Interface mutations in a minibinder against a probable Brix domain-containing ribosomal biogenesis protein from Sulfolobaceae

The binder covers a mixed surface of this Brix domain protein, made up of a short helix, parts of several strands and the neighbouring loops. The structures and outcomes described here all come from computation, and none is a laboratory measurement.

Target sequence: MLTRRIEIILTSSRDASARTRSFLNELEIIIPNSLKINRGRRSLDEVFSLAYRLGASSVLLVLTDKGNPSKLELYSISHNIVNLEYKLKIESLSLISDVKLKKAPRLPCIDKFECTELTGFLSSLNLLRFSKCRSFMDLLKQGSSCEIIFKDLKGEKLNPKMRLSICST

Starting binder sequence: MKEYDFDKPDEYEEFIDELGRRYRRWLRRNGLDNPTRRRRFQRTLAELRGFSIEERRRAKEILKKIANFL

Folding the sequences together gives this model.
């Protein structure tokens, strides 16, 4: 059995809903070299320590509000330094689990790309991909937000579908 | 940005070098220049350098958009 390199830890806030846990499962399929961990009782510092011990260089945290995934926070981990690099609001979300029996978008490549402001976010998640594609994604600008739609190799739409915006500070 | 012919290997390599330079400047401008971000993007650049001619043609407009953003 080949050892898989884990680069990105996916987890939630402590109060994660069932829907947030479903979203994390779907993200683990989409994001190459990622591992979902249950938050449990861990503090955020304990999550970062675990991620570092596992050799991961990023943590993607999904926050819950009123039972729904509400925000994405992307942290980088480098030599005793943890930086929050992106904070995104989830404006809308439709999961694979919401529509049942849909296939998941594995190894997506970028097909349409209007949301250049997310270039760094995609790069950090190993999603700035253009070859060895098993599915596709479009990043379509909608006002100040970015809609992400996945498609199979035939161009038929898959889930999840999400609309994201960068949180101002 | 000068126009690059992605069908010519030497011009494609020159474009990828310019993309890398733009990314590093963008990181510095935004206070995000750290080893994790540099390493991730360098890996992406290495993959891009290995593209076949068909892959270069498919990615051309997206890569130009990224370069112009950076």
């Amino acid at each position: 059995m080949l050892t898989r390199r884990i680069e990105i830890i996916l987890t939630s806030s402590r109060d994660a809903s069932a829907r947030t846990r479903s979203f994390l499962n779907e993200l683990e399929i989409i994001i190459p070299n990622s591992l979902k961990i249950n938050r449990g009782r861990r503090s955020l510092d304990e999550v970062f320590s675990l991620a570092y011990r596992l050799g991961a260089s990023s943590v993607l945290l999904v926050l819950t509000d009123k039972g729904n995934p509400s925000k994405l926070e992307l942290y980088s981990i480098s030599h005793n330094i943890v930086n929050l690099e992106y904070k995104l609001k989830i404006e809308s979300l439709s999961l694979i689990s919401d529509v049942k029996l849909k296939k998941a978008p594995r190894l997506p490549c970028i097909d349409k790309f209007e949301c250049t402001e997310l270039t760094g976010f995609l790069s950090s998640l190993n999603l700035l991909r253009f070859s060895k594609c098993r599915s596709f994604m479009d990043l379509l600008k909608q006002g100040s937000s970015c809609e992400i739609i996945f498609k199979d190799l035939k161009g038929e739409k898959l889930n999840p579908k999400m609309r994201l915006s960068i949180c101002s500070t | 940005m000068k126009e690059y012919d992605f069908d010519k290997p030497d011009e494609y390599e020159e474009f990828i070098d310019e993309l890398g330079r733009r990314y590093r400047r963008w990181l510095r401008r935004n206070g995000l220049d750290n080893p994790t971000r540099r390493r991730r993007f360098q890996r992406t650049l290495a993959e891009l350098r290995g593209f076949s001619i068909e892959e270069r043609r498919r990615a051309k407009e997206i890569l130009k958009k990224i370069a112009n953003f950076l």

The 70-residue binder initially engages the target mainly through its second and third helices. Helix 2 faces a polar area around target Glu7, Glu85 and Ser124, while helix 3 lies over target Phe113, Thr116 and Phe130. Each variant is made from the baseline, the best design so far, and is compared with it.

F41Y leaves predicted affinity about the same. Binder Phe41, in helix 2, only grazes target Ser123 and Leu128, and the tyrosine holds no consistent contact. Although binder Ile66 gains packing against target Leu128, the added hydroxyl appears to find no partner, and the mutation is not kept.

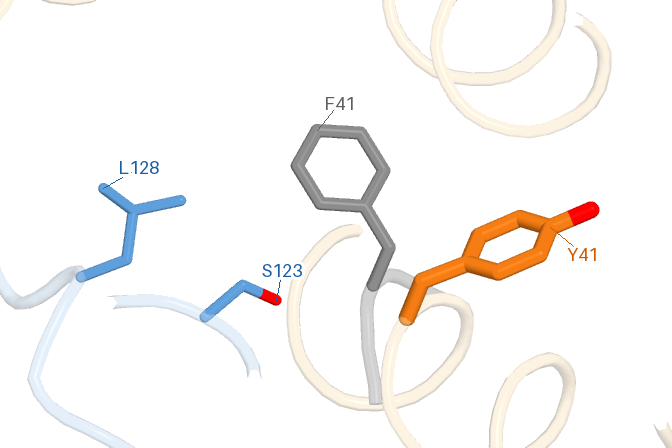
F41Y beside target Ser123 and Leu128, with the old side chain in gray, the new one in orange and target residues in blue. The close-ups each come from a single predicted structure, whose polar contacts are dashed; the text counts only contacts that most of the models share.

R58Y gives a poorer predicted binder. Binder Arg58, in helix 3, hydrogen-bonds to the backbone of target Phe130, whereas the tyrosine rests against that residue and bonds to the backbone of target Ile110. These contacts may not make up for losing a flexible, positive side chain near target Asp111, and Arg58 stays.

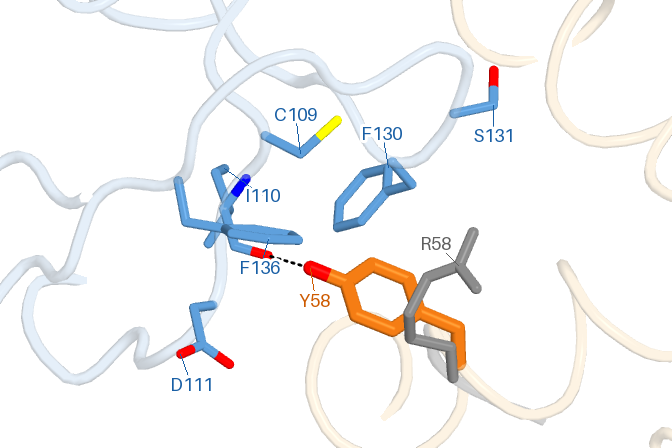
R58Y with target Ile110, Asp111, Phe130 and their neighbours.

With I62T, predicted affinity decreases. Binder Ile62, in helix 3, fits among target Ile110, Asp111, Phe113 and Phe130. Threonine keeps both aromatic contacts and bonds to the Asp111 backbone, but no longer packs against Ile110 or Asp111. A smaller, polar side chain probably fills this largely hydrophobic site less well, and the baseline stands.

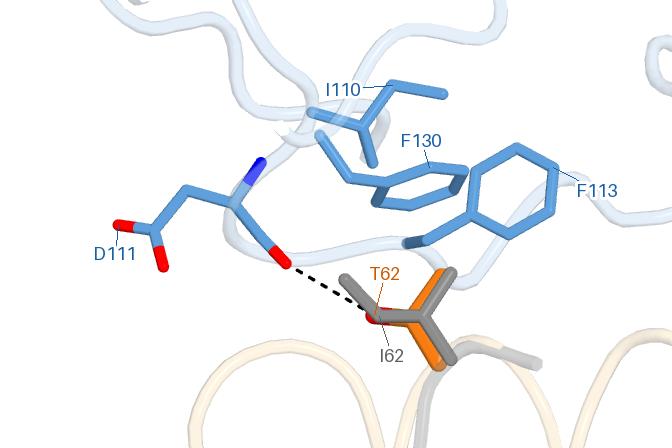
I62T among target Ile110, Asp111, Phe113 and Phe130.

E55Q produces a large predicted gain and becomes the baseline. Both glutamate and glutamine at this helix 3 position merely brush target Ser131, so direct contacts do not explain the result. Elsewhere, binder Arg40 gains contact with target Ile8, and binder Thr44 packs against target Leu128 and bonds to its backbone. Binder Phe51 and Ile62 lose contact with target Ser131 and Ile110, respectively, and binder Arg58 loses its bond to target Phe130. Removing the charge may let the binder settle differently.

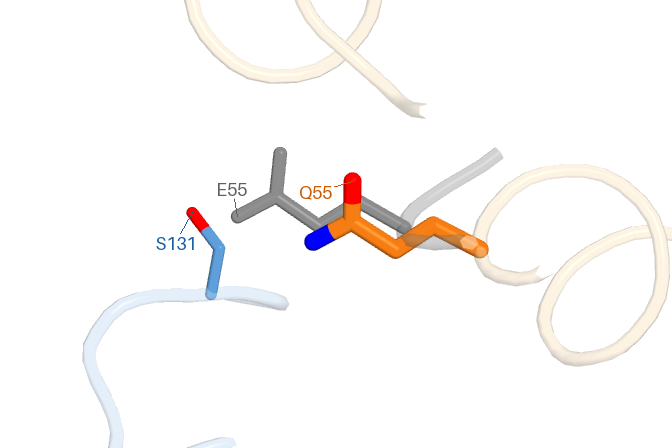
E55Q near target Ser131.

I66Q ranks far lower than the new baseline and is dropped. Binder Ile66, in helix 3, lies against target Phe113. The glutamine variant cannot be placed reliably on the target, so its contacts are unknown, but a polar amide is plausibly a poor substitute for a hydrocarbon beside this ring.

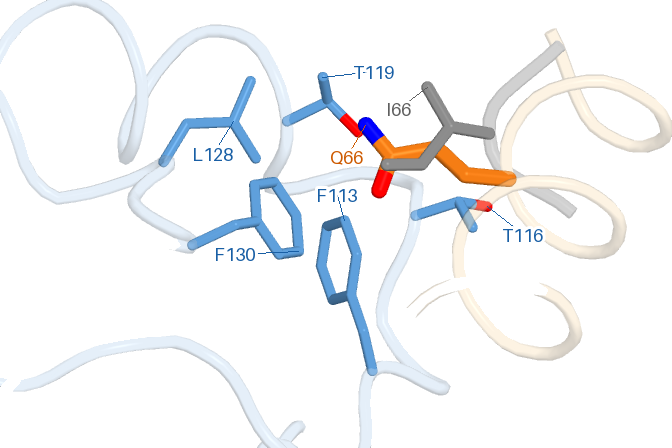
I66Q with target Phe113, Thr116, Thr119, Leu128 and Phe130.

F69L causes a large predicted loss and is not kept. Binder Phe69, near the end of helix 3, covers Thr116 and Glu117 of the target helix. With leucine, no dependable binding arrangement emerges. Hydrophobic character alone seems insufficient here in this baseline, although there are no new contacts to show why.

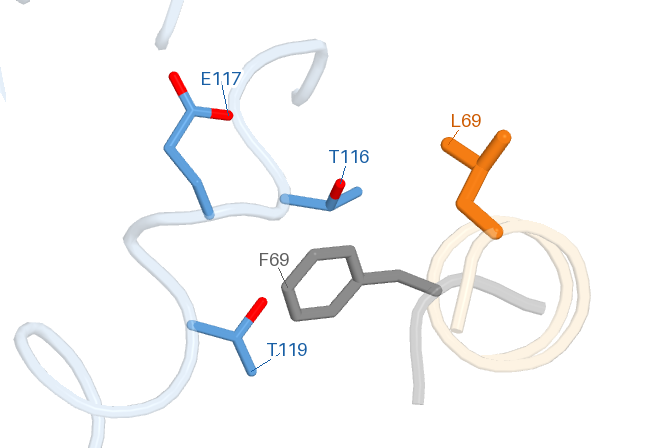
F69L beside target Thr116, Glu117 and Thr119.

T36N underperforms in silico. Like binder Thr36 in helix 2, the asparagine touches target Ser57, and it adds a hydrogen bond to the backbone of target Ile77. However, binder Arg43 loses its bond to target Asn126, and binder Glu47 its packing against target Arg129. The local addition may cost more along the helix than it returns, and Thr36 remains.

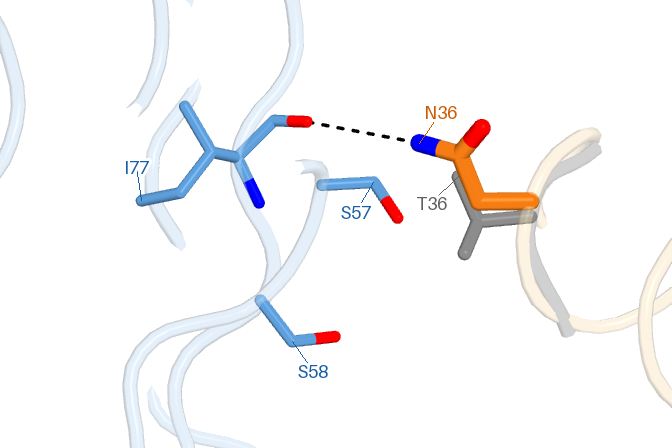
T36N with target Ser57, Ser58 and Ile77.

K65A ranks level with the baseline and is not carried forward. Binder Lys65, in helix 3, now only skims target Phe113 and Thr116, and alanine keeps a marginal contact with Thr116. The long, charged side chain apparently contributes little.

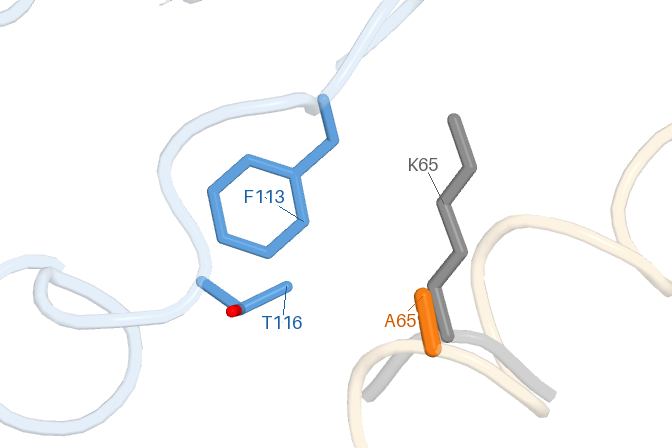
K65A near target Phe113 and Thr116.

F69Y is a poorer predicted binder and is set aside. Tyrosine covers target Thr116 and Glu117 as phenylalanine does, while the distant contact between binder Glu47 and target Arg129 disappears. The local contacts offer no clear reason for the decrease.

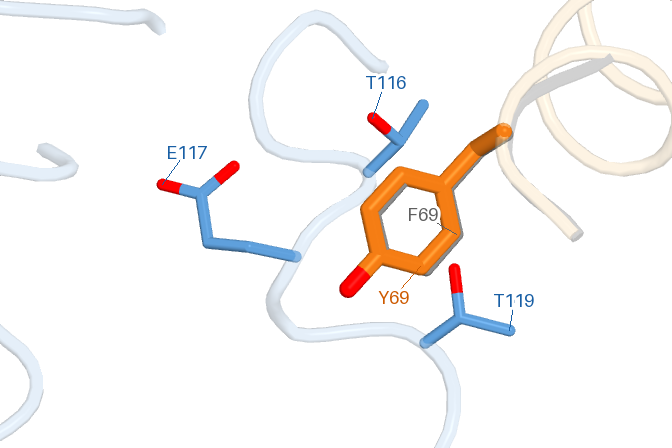
F69Y beside target Thr116, Glu117 and Thr119.

With F69D, predicted affinity decreases sharply, and the baseline stands. Aspartate touches and hydrogen-bonds to target Thr116 but gives up Glu117, whose like charge may repel it. Contacts also shift elsewhere: binder Tyr23, Arg37 and Thr44 gain interactions, whereas binder Trp26 leaves target Gly120, binder Thr36 leaves target Ser57, and binder Arg40 loses its bond to the backbone of target Glu7.

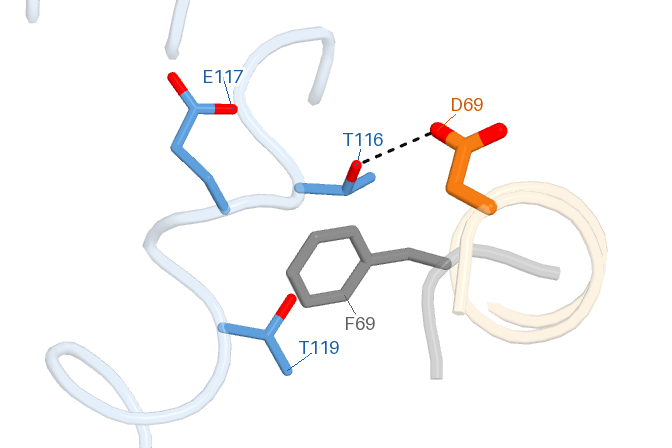
F69D beside target Thr116, Glu117 and Thr119.

E47S ranks far lower and is discarded. Binder Glu47, in helix 2, lies along target Arg129, Phe130 and Ser131, bonding to the backbone of the last two and to the Ser131 side chain. Serine keeps only the side-chain bond, probably because it is too short to reach the loop backbone. Binder Phe51 regains target Ser131, but two contacts that arrived with E55Q vanish: binder Arg40 with target Ile8, and the bond from binder Thr44 to target Leu128.

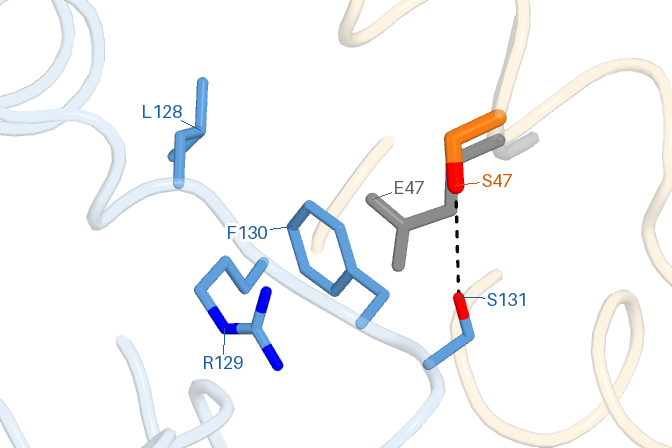
E47S along the target loop from Leu128 to Ser131.

A59Y outperforms the baseline in silico and is carried forward with E55Q. Binder Ala59, in helix 3, has no persistent target contact, whereas tyrosine reaches target Phe130 and bonds to the backbone of target Ile110. Its ring and hydroxyl seem well matched to an aromatic surface with backbone nearby. Binder Arg58 also gains a salt bridge to target Asp111, and binder Arg40 packs against target Asn126, although binder Glu47 loses its packing with target Arg129 and Phe130 and its bond to the Ser131 side chain.

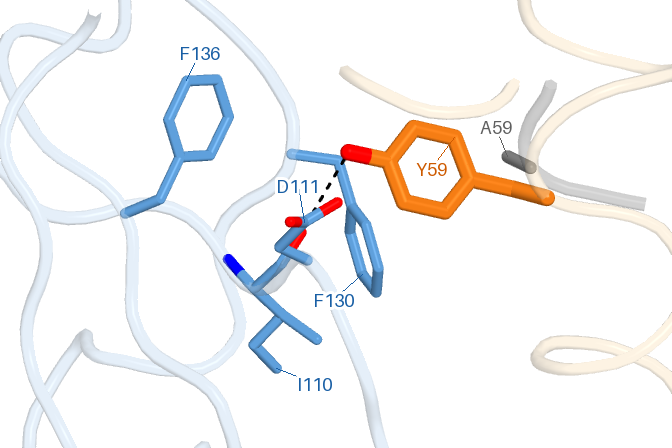
A59Y among target Ile110, Asp111, Phe130 and Phe136.

R37N increases predicted affinity and joins the baseline. Binder Arg37, in helix 2, lies against target Glu85 and Tyr86, forming a salt bridge with Glu85 and a hydrogen bond with target Ser124. Asparagine gives up the packing and salt bridge but hydrogen-bonds to both Glu85 and Ser124, and binder Tyr23 gains contact with target Gly120. The shorter side chain may allow helix 1 to approach more closely.

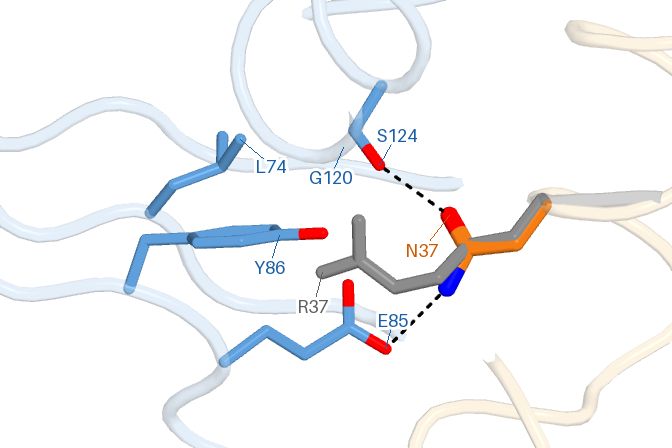
R37N with target Glu85, Tyr86, Gly120 and Ser124.

F69Y, repeated on this baseline, leaves the ranking essentially unchanged and is not adopted. Either ring covers target Thr116 and Glu117. The earlier penalty therefore seems to depend on the rest of the binder.

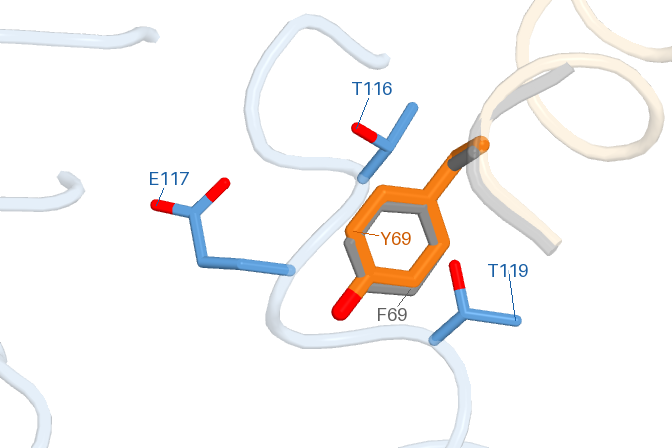
F69Y on the later baseline, beside target Thr116, Glu117 and Thr119.

F69V brings neither a predicted gain nor a loss, and Phe69 stays. Valine retains contact with target Thr116 but not Glu117, suggesting that this baseline can do without the full reach of the ring.

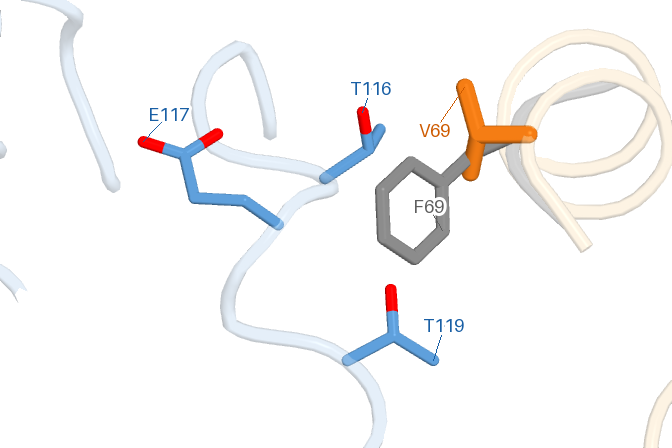
F69V beside target Thr116, Glu117 and Thr119.

F69M performs on a par with the baseline in silico and is not kept. Methionine holds on to target Thr116 and exchanges Glu117 for Thr119. The interface formed with A59Y and R37N may rely less on this position, although leucine and aspartate are untested in that setting.

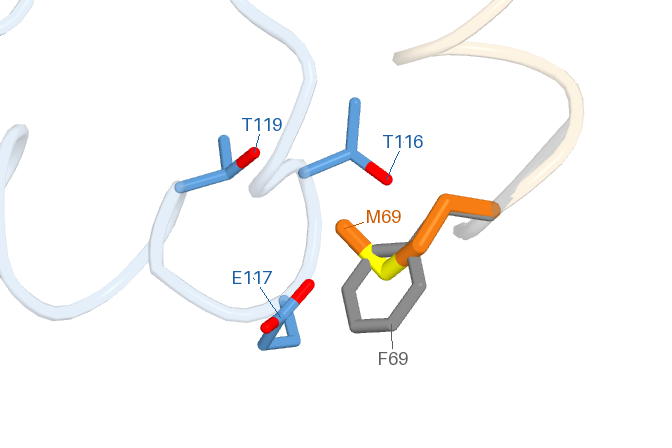
F69M beside target Thr116, Glu117 and Thr119.

N37H is a comparable predicted binder, so Asn37 remains. Histidine preserves the hydrogen bonds to target Glu85 and Ser124 and adds packing against Glu85. Binder Tyr23 loses target Gly120, and binder Asn34 loses its bond to Glu85, so the changes may cancel.

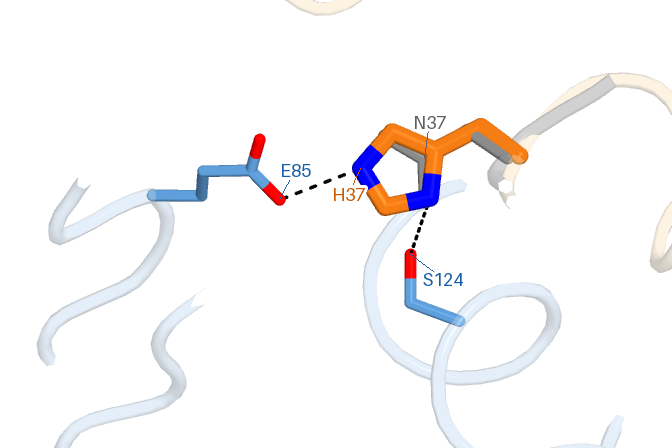
N37H with target Glu85 and Ser124.

The best design overall is E55Q+A59Y+R37N, which ranks far higher than the starting binder and has a confidently predicted interface.

Final binder sequence: MKEYDFDKPDEYEEFIDELGRRYRRWLRRNGLDNPTNRRRFQRTLAELRGFSIEQRRRYKEILKKIANFL

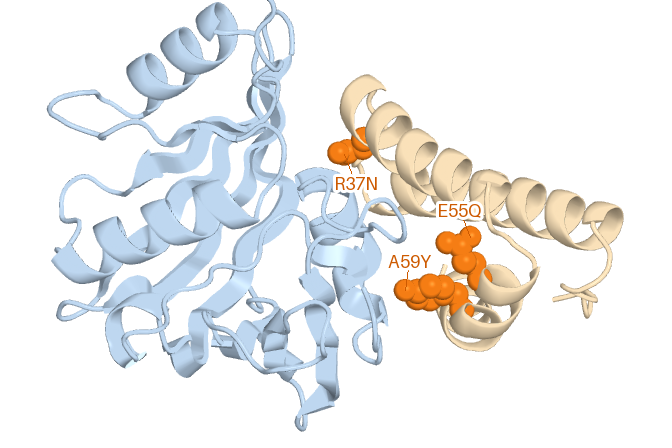
The whole final complex, with the target in pale blue, the binder in pale orange and the side chains that differ from the start as orange spheres.

The predictions favor a binder that meets the polar part of this target with hydrogen bonds from helix 2. Binder Arg40 and Arg43 form salt bridges with target Glu7, and binder Thr44 bonds to the backbone of target Leu128, though none of the three is tested by mutation. Binder position 47 favors the reach of glutamate toward the backbone of target Phe130 and Ser131, position 37 an asparagine or histidine that bridges target Glu85 and Ser124, and position 36 threonine over asparagine.

On helix 3, the predictions favor hydrophobic Ile62 and Ile66 against target Phe113, Tyr59 between target Ile110 and Phe130, Arg58 near target Asp111, and glutamine over glutamate at position 55. Phenylalanine is the safest choice at binder position 69, with tyrosine, valine and methionine tolerated in the final design. The changes to avoid are polar residues at binder positions 62 and 66, a short side chain at 47, tyrosine at 58 and, judging from an earlier baseline, aspartate or leucine at 69.